The target is the UPF0225 protein THMIRHAS_13470 from Piscirickettsiaceae.

Target sequence: MNEINLCPCNSGKLYVDCCQPLHLNAQNALTAEQLMRSRYCAFVLHDADYLLRTWHPRTRPQTIEFEKNIVWTGLNINGRKQGRKKDQQGWVTFVAHYRVVDLEEPPQTGHLHETSFFSRDSAGHWYYEDGQIK

Starting minibinder: MSEERRATATFKRDGRTVRVEVPEEKAEAFREAAQRRLNEHGGGYNHYIALRAGGEVDHIFVPYSLTVDEVERILREVAAEVERQ

This is the structural model for those sequences.
Amino acid sequence: MNEINLCPCNSGKLYVDCCQPLHLNAQNALTAEQLMRSRYCAFVLHDADYLLRTWHPRTRPQTIEFEKNIVWTGLNINGRKQGRKKDQQGWVTFVAHYRVVDLEEPPQTGHLHETSFFSRDSAGHWYYEDGQIK
Amino acid sequence: MSEERRATATFKRDGRTVRVEVPEEKAEAFREAAQRRLNEHGGGYNHYIALRAGGEVDHIFVPYSLTVDEVERILREVAAEVERQ
């Protein structure tokens, strides 16, 4: 059952109208930003299959293990370079916020500041290829 | 050994724990250099190294592309580098 909640990616849309269609494989991402937002939500929801199938084959890990002590709590997009509907590659710069819950430590918060690189295959599908922490 | 206070970097994955220490005054240099070195490998950041210095904890993010052994090697190389500066 889907909740009537805003999408975790902070787009301002409901999840059912934002990232869920991509997660259900009912739509493909049209832009690098759209793919990036959907992958962020997949990290929130621990959707390893979505992450693997949207990961460029050259850089794709064999499996995904989610960090059990991190809870992702927000996303802000800070910049874009290319990555539009007609582009073949693109970069998205974002800040993802998190909380660390470790039973042996006081709770902590932090952020991941990353520029992610995306590219298209010959069929026009966007893939996450690489990222650089800022 | 009458070393200065130590900062400890801890990385846990696949049932393994890697611990690397540096002098506390080198902790920030270690964090910056380690993150730069790890960034060369890209490929998604969902695991972290906890760097404890005094009462503070910082995080260094680790790409999926690296094995635990590769992370350990990088951390030890960076630790040696910052201690020689």
């Amino acid at each position: 059952m889907n909740e009537i909640n805003l999408c975790p990616c902070n787009s301002g849309k409901l999840y059912v109208d934002c990232c869920q269609p991509l997660h259900l494989n009912a739509q493909n991402a049209l832009t690098a930003e759209q793919l990036m937002r959907s992958r962020y939500c997949a990290f929130v929801l621990h959707d390893a299959d979505y992450l693997l199938r949207t990961w460029h084959p050259r850089t794709r890990p064999q499996t995904i293990e989610f960090e059990k002590n991190i809870v992702w709590t927000g996303l802000n997009i800070n910049g874009r370079k290319q990555g539009r509907k007609k582009d073949q590659q693109g970069w998205v710069t974002f800040v993802a916020h998190y909380r660390v819950v470790d039973l042996e430590e006081p709770p902590q918060t932090g952020h991941l500041h990353e520029t992610s690189f995306f590219s298209r295959d010959s069929a026009g599908h966007w893939y996450y290829e690489d990222g650089q922490i800022k | 050994m009458s070393e200065e206070r130590r900062a400890t970097a801890t990385f846990k994955r696949d049932g393994r724990t890697v611990r690397v220490e540096v002098p506390e005054e080198k902790a920030e240099a270690f964090r910056e250099a380690a993150q730069r070195r790890l960034n060369e490998h890209g490929g998604g950041y969902n695991h972290y190294i906890a760097l404890r210095a005094g009462g503070e904890v910082d995080h260094i993010f680790v790409p999926y592309s690296l094995t635990v052994d590769e992370v350990e090697r990088i951390l030890r190389e960076v630790a040696a580098e910052v201690e020689r500066q």

Every structure and binding outcome here comes from prediction, and none has been measured.

## Position 59

Mutating the binder's histidine 59 to lysine is predicted to be very harmful. In the starting design, our first reference, this strand 4 histidine hydrogen-bonds to the target's Tyr98 and Gln108 and rests against Tyr98 and Val100. With lysine, no reliable complex emerges. A flexible, charged chain probably cannot replace a ring that both packs and makes directed hydrogen bonds.

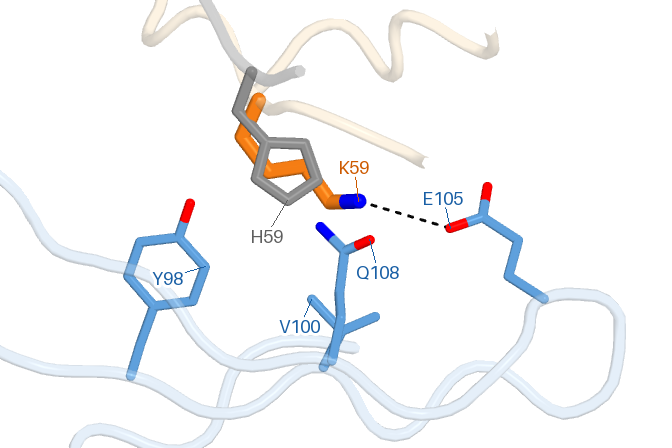
Histidine 59 to lysine, with the old side chain gray, the new one orange, and target residues Tyr98, Val100, Glu105 and Gln108 blue. Here and below, any dashes link polar atoms that lie close in one sampled model; the discussion ignores those that don't recur across predictions.

## Positions 14 and 46

Two loop mutations together, aspartate 14 to serine and asparagine 46 to glycine, are expected to help. Asp14 put a negative charge beside the target's Glu65, whereas serine hydrogen-bonds to it through both backbone and side chain. Gly46 gives up the asparagine's contacts with target Phe43 and the Glu65 backbone. Elsewhere, binder Lys12 and Arg13 gain salt bridges to target Asp102 and Glu65, respectively. Relief of charge repulsion is plausible, but neither mutation can be credited alone. This mutant becomes the reference.

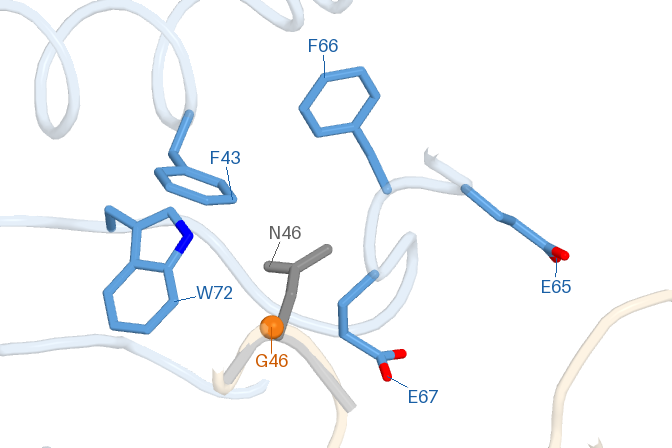
Asparagine 46 to glycine, near target Phe43, Glu65 and Glu67.

## Positions 12 and 14

Lysine 12 to arginine, combined with serine 14 to alanine, is predicted to be harmful. On binder strand 1, arginine preserves the lysine's salt bridges to target Asp102 and Glu104. Alanine keeps the backbone hydrogen bond to target Glu65 but has no hydroxyl to offer, and binder Arg13 also lets go of that glutamate. The weaker hold on Glu65 may be responsible, though the pair cannot be separated.

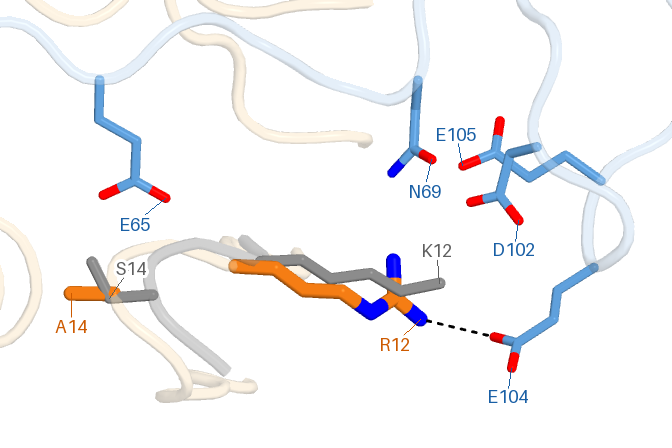
Lysine 12 to arginine and serine 14 to alanine, with target Glu65, Asp102 and Glu104.

## Position 57

Valine 57 to threonine is predicted to be helpful, and is carried into the new reference. Both side chains lie against the target's Gln108 from strand 4, while binder Gly44 and Tyr45 actually lose contacts, so the contacts do not explain the gain. Threonine keeps valine's strand-friendly branching, and its hydroxyl may suit these polar surroundings better.

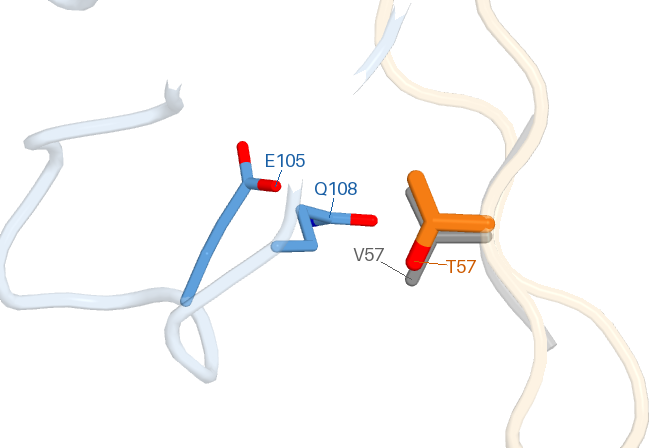
Valine 57 to threonine, beside target Glu105 and Gln108.

## Position 45

We expect tyrosine 45 to tryptophan to hurt. In the reference this loop tyrosine leans on the target's Ile133, and tryptophan spreads further, onto Leu112, Glu114 and Gly131. However, binder His47 stops packing against target Glu67, and Thr57 leaves target Gln108. The larger ring seems to be accommodated at its neighbors' expense.

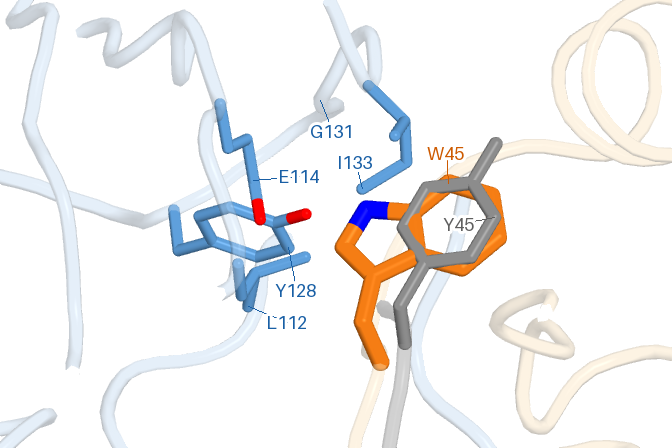
Tyrosine 45 to tryptophan, with target Leu112, Glu114, Gly131 and Ile133.

## Position 45 again

Tyrosine 45 to arginine is expected to hurt badly. The aromatic contact with target Ile133 gives way to a long, charged side chain, and the binder no longer has a dependable placement. Presumably the charge is a poor match for the nonpolar surface nearby.

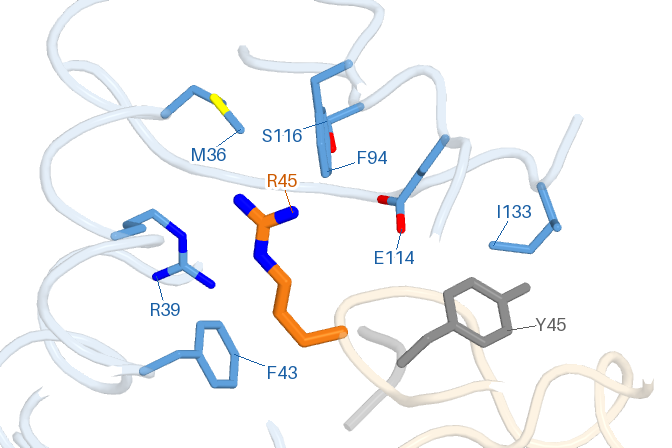
Tyrosine 45 to arginine, among target Met36, Arg39, Phe43, Phe94 and Ile133.

## Positions 44 and 48

Pairing glycine 44 to asparagine with tyrosine 48 to phenylalanine is predicted to be strongly harmful. The loop glycine only grazed the target's Trp55 and Tyr128, while asparagine presses against them and Phe43, and hydrogen-bonds to Arg39 and Tyr128. On binder strand 3, Tyr48 lay against target Glu67, Asn69 and Ile70, but phenylalanine retains only Ile70. The binder moves and loses its Lys12 salt bridges. Either mutation could be at fault.

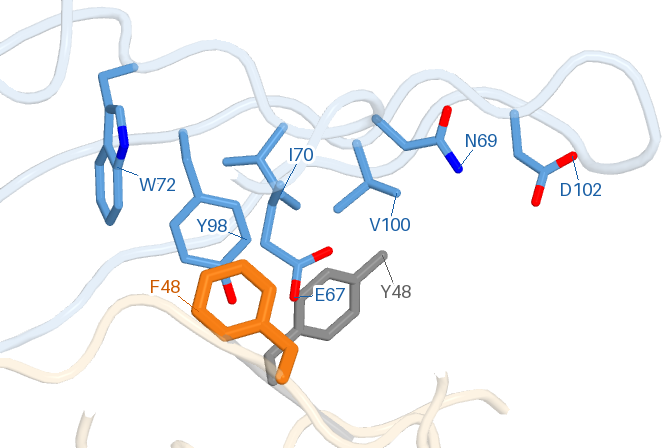
Tyrosine 48 to phenylalanine in the double mutant, near target Glu67, Asn69 and Ile70.

## Position 23

The prediction for proline 23 to serine is that it hurts. Neither residue makes lasting contact with the target from this site on strand 2, so the interface offers no explanation. Proline's rigidity may help the binder hold its own shape.

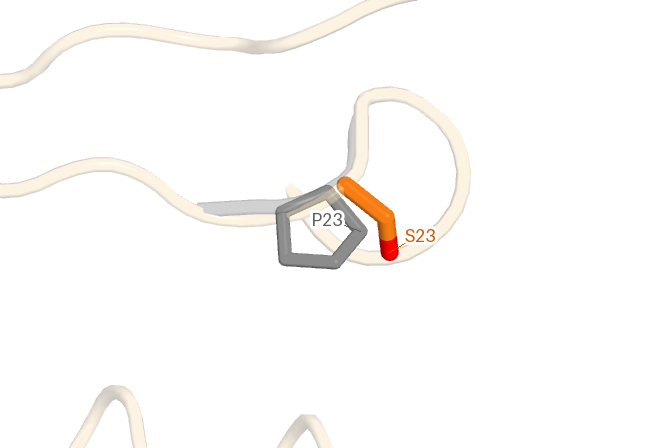
Proline 23 to serine, with no target residue close enough to draw.

## Position 14

Serine 14 to threonine is predicted to be harmful. Although the hydroxyl survives, the serine's hydrogen bonds to target Glu65 dwindle to a glancing contact, and binder His47 no longer packs against target Glu67. The added methyl may keep the loop from adopting the geometry those bonds need.

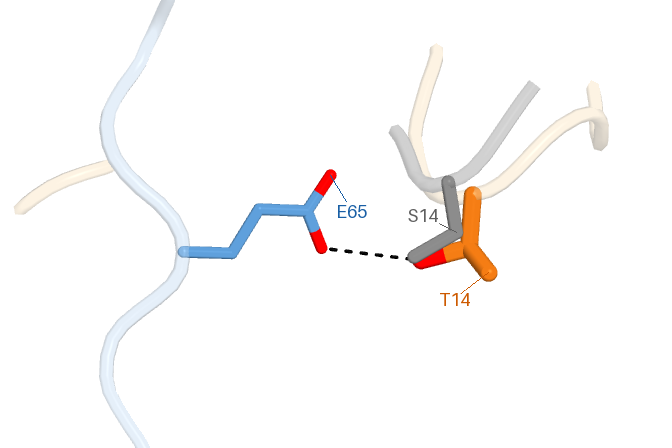
Serine 14 to threonine, beside target Glu65.

## Positions 43 and 47

Glycine 43 to glutamate, together with histidine 47 to tryptophan, is expected to do great harm. The binder's Gly43 made a backbone hydrogen bond to target Asp130, and His47, on strand 3, packed against and hydrogen-bonded to target Glu67 and the Glu65 backbone. The mutant yields no trustworthy complex. An acid near Asp130 could be repelled, and tryptophan could be too bulky, but the two effects are not distinguishable here.

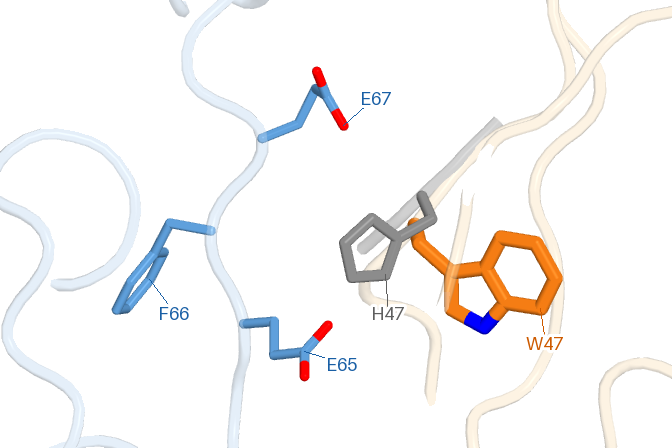
Histidine 47 to tryptophan, with target Glu65, Phe66 and Glu67.

## Position 48

On its own, tyrosine 48 to phenylalanine is predicted to be very harmful. The ring leaves target Asn69, stays with Glu67 and Ile70, and reaches Trp72 and Tyr98, while binder Lys12 loses target Asp102. The extra aromatic packing does not compensate, which suggests that a polar tip matters here. This mutation could by itself account for the earlier result with Asn44.

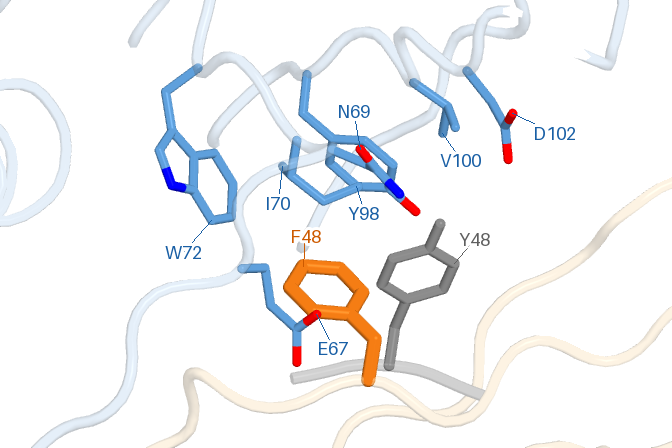
Tyrosine 48 to phenylalanine, with target Glu67, Asn69, Ile70, Trp72 and Tyr98.

## Back to position 14

Changing serine 14 to lysine is expected to hurt. One might anticipate a salt bridge to target Glu65, but the lysine merely lies against it, and the serine's hydrogen bonds disappear. Binder Lys12 also loses target Asp102. A small, well-placed hydrogen-bond donor seems more useful here than an opposite charge.

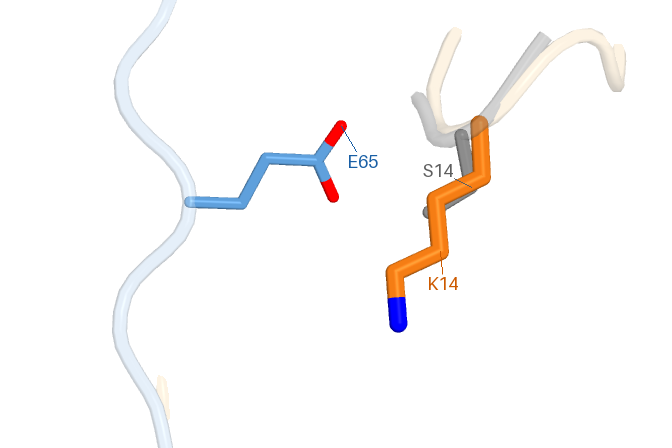
Serine 14 to lysine, next to target Glu65.

## Position 48 again

Tyrosine 48 to glutamine is predicted to be harmless, with no clear gain, so the reference keeps tyrosine. Glutamine loses target Asn69, still touches Ile70, and makes a backbone hydrogen bond to Glu67. The binder's Lys12 salt bridges go, while its Tyr45 gains target Phe43 and Trp72, perhaps in compensation. A ring is apparently dispensable at position 48 if the side chain ends in a polar group.

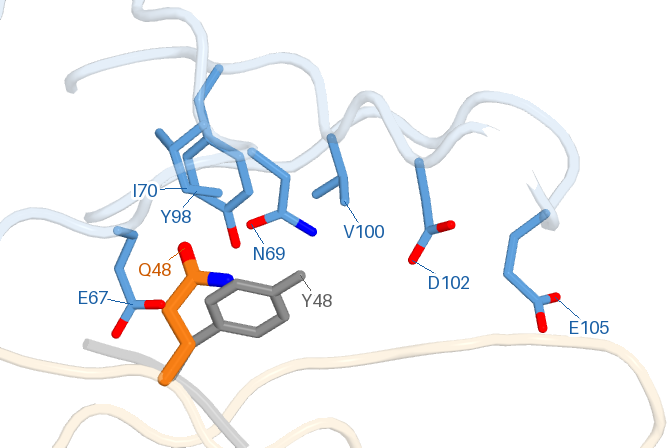
Tyrosine 48 to glutamine, near target Glu67, Asn69 and Ile70.

## Position 44

Glycine 44 to isoleucine is predicted to be severely harmful. Where glycine just brushed the target's Trp55 and Tyr128, isoleucine leaves the binder without a credible docking position. The loop probably needs glycine's small size or its backbone freedom.

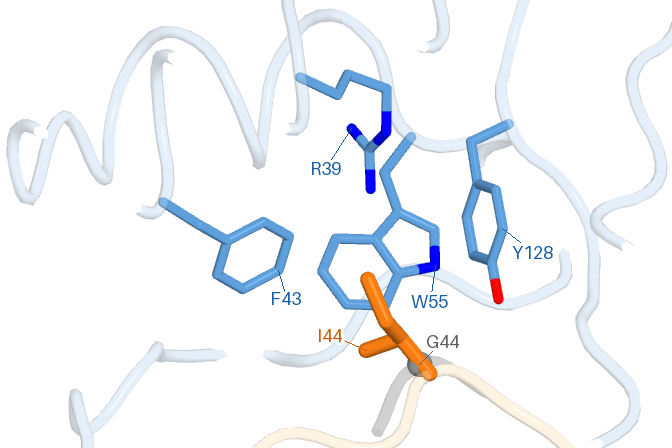
Glycine 44 to isoleucine, with target Arg39, Phe43, Trp55 and Tyr128.

## Position 50

Alanine 50 to lysine is expected to hurt a great deal. This strand 3 alanine scarcely reached the target's Glu105. Lysine forms salt bridges with target Asp102 and Glu104, but binder Lys12 loses those same partners, the binder shifts, and its Gly43 parts from target Asp130. The new charge appears to replace existing interactions while disturbing the fit.

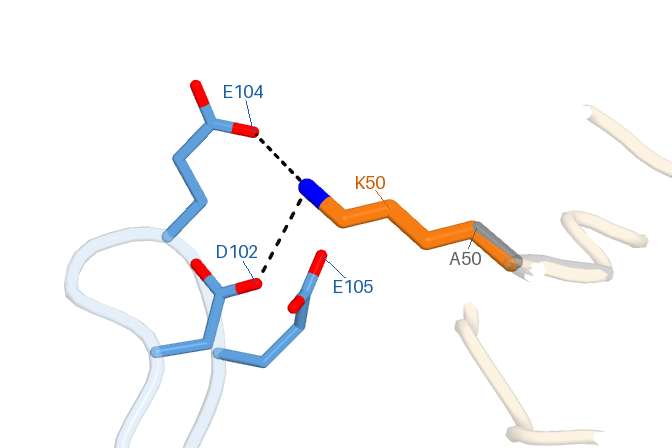
Alanine 50 to lysine, with the old binder laid onto the new pose, near target Asp102, Glu104 and Glu105.

## Back to position 48

Tyrosine 48 to tryptophan is predicted to be highly harmful. It keeps target Glu67 and Ile70 but loses Asn69, and binder His47 drops its bond to the target's Glu65 backbone. The Lys12 salt bridges also go, but they did so harmlessly with glutamine. The likelier pattern is that this site dislikes bulky rings without a polar tip.

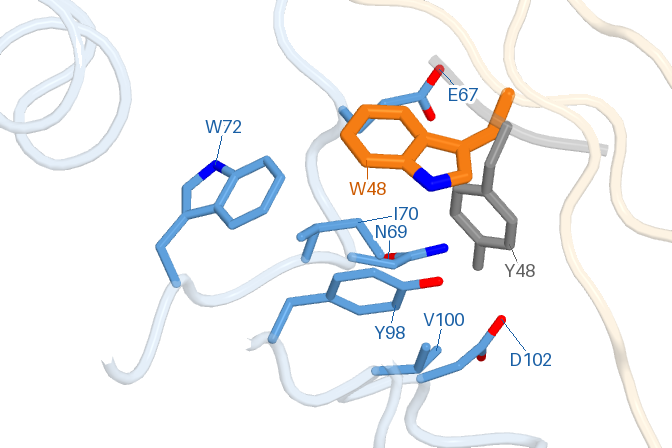
Tyrosine 48 to tryptophan, among target Glu67, Asn69 and Ile70.

## Positions 12 and 47

With lysine 12 to asparagine and histidine 47 to arginine, the mutant is expected to suffer greatly. Asn12 cannot keep the salt bridges to target Asp102 and Glu104. Arg47 rests against target Glu67 but makes none of the histidine's hydrogen bonds, despite its complementary charge. Binder Phe61 also leaves target Ile133. Both mutations remove polar contacts, so the cost cannot be assigned to one.

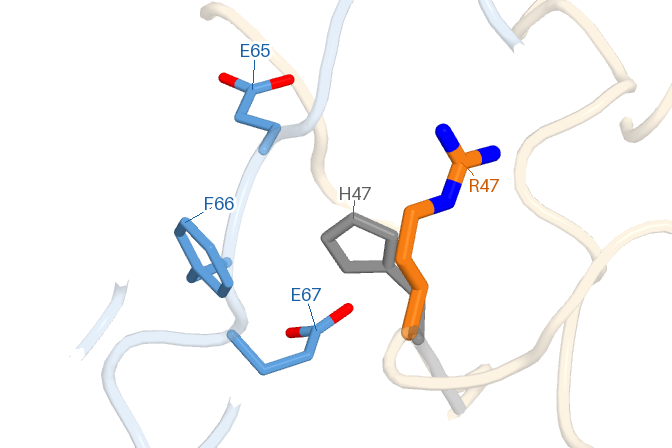
Histidine 47 to arginine, beside target Glu65, Phe66 and Glu67.

## Back to position 45

Tyrosine 45 to phenylalanine is predicted to be very helpful. The binder repositions, and the ring moves from target Ile133 into a hydrophobic pocket lined by Met36, Tyr40, Phe43, Trp72, Phe94, Ala96 and Leu112. Binder Gly44 gains a backbone hydrogen bond to target Glu114, and Tyr48 hydrogen-bonds to target Asn69, although the Lys12 salt bridges and the Gly43 bond are lost. Tyrosine's hydroxyl was probably costly to bury, with tryptophan too large and arginine too polar for the pocket. This mutant is now the reference.

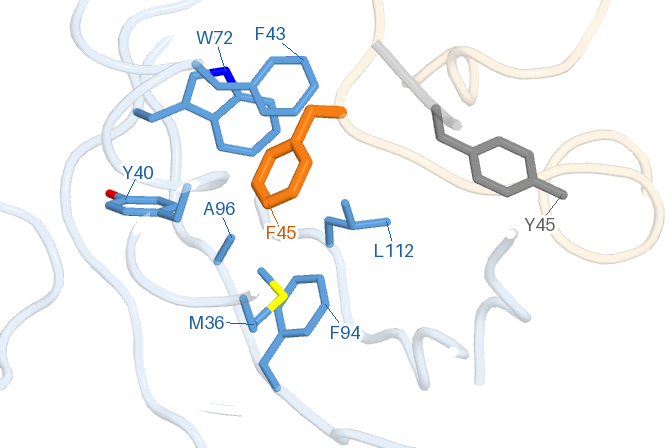
Tyrosine 45 to phenylalanine, with target Met36, Tyr40, Phe43, Trp72, Phe94, Ala96 and Leu112.

## Positions 47 and 59

Histidine 47 to methionine, along with histidine 59 to phenylalanine, is predicted to be very harmful. Met47 hardly meets target Glu65 and loses the histidine's hydrogen bonds. Phe59 packs against target Ile70, Tyr98 and Val100 but no longer bonds to Tyr98 or Gln108, and binder Tyr48 leaves target Glu67 and Asn69. Packing alone seems a poor substitute for these histidines, though their separate shares are unknown.

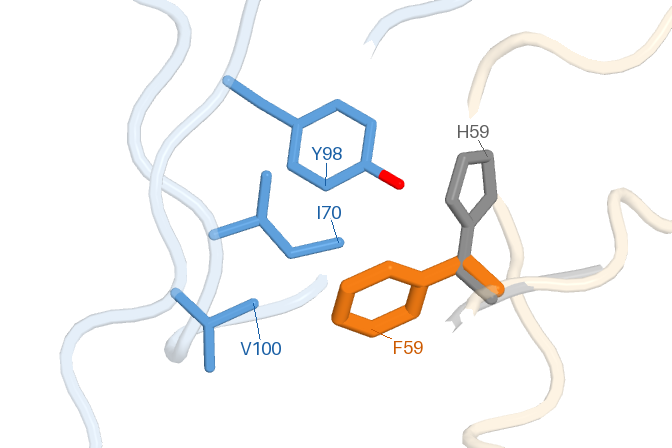
Histidine 59 to phenylalanine, with the old binder laid onto the new pose, near target Ile70, Tyr98 and Val100.

## What the target wants

The best design carries aspartate 14 to serine, tyrosine 45 to phenylalanine, asparagine 46 to glycine and valine 57 to threonine. It is predicted to bind far better than the start, with a confidently modelled interface.

Final sequence: MSEERRATATFKRSGRTVRVEVPEEKAEAFREAAQRRLNEHGGGFGHYIALRAGGETDHIFVPYSLTVDEVERILREVAAEVERQ

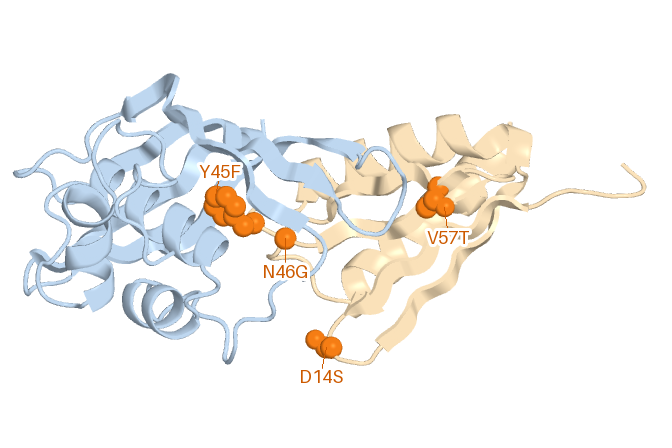
The final complex, with the target pale blue, the binder pale orange and the mutated side chains as orange spheres.

Above all, the predictions favor a compact, nonpolar ring at binder position 45, filling the pocket around target Phe43, Trp72 and Phe94. Glycine is preferred just before it, at 44. Binder Phe61 adds packing against target Ile70, Trp72, Tyr98 and Leu112, and Tyr64 against Trp55 and Pro61, though neither was varied.

Around this core, the favored side chains make well-placed hydrogen bonds: Ser14 and His47 to the target's Glu65–Glu67 loop, Tyr48 to Asn69, His59 to Tyr98 and Gln108, and Thr57, in the final pose, to Glu104.

The predictions argue against charge or extra bulk at 45, phenylalanine or tryptophan at 48, and replacing either histidine or the binder's Pro23. They also discourage adding positive charge simply because the target is acidic nearby, since lysine at 14 or 50 is expected to hurt and the best design does without the Lys12 salt bridges.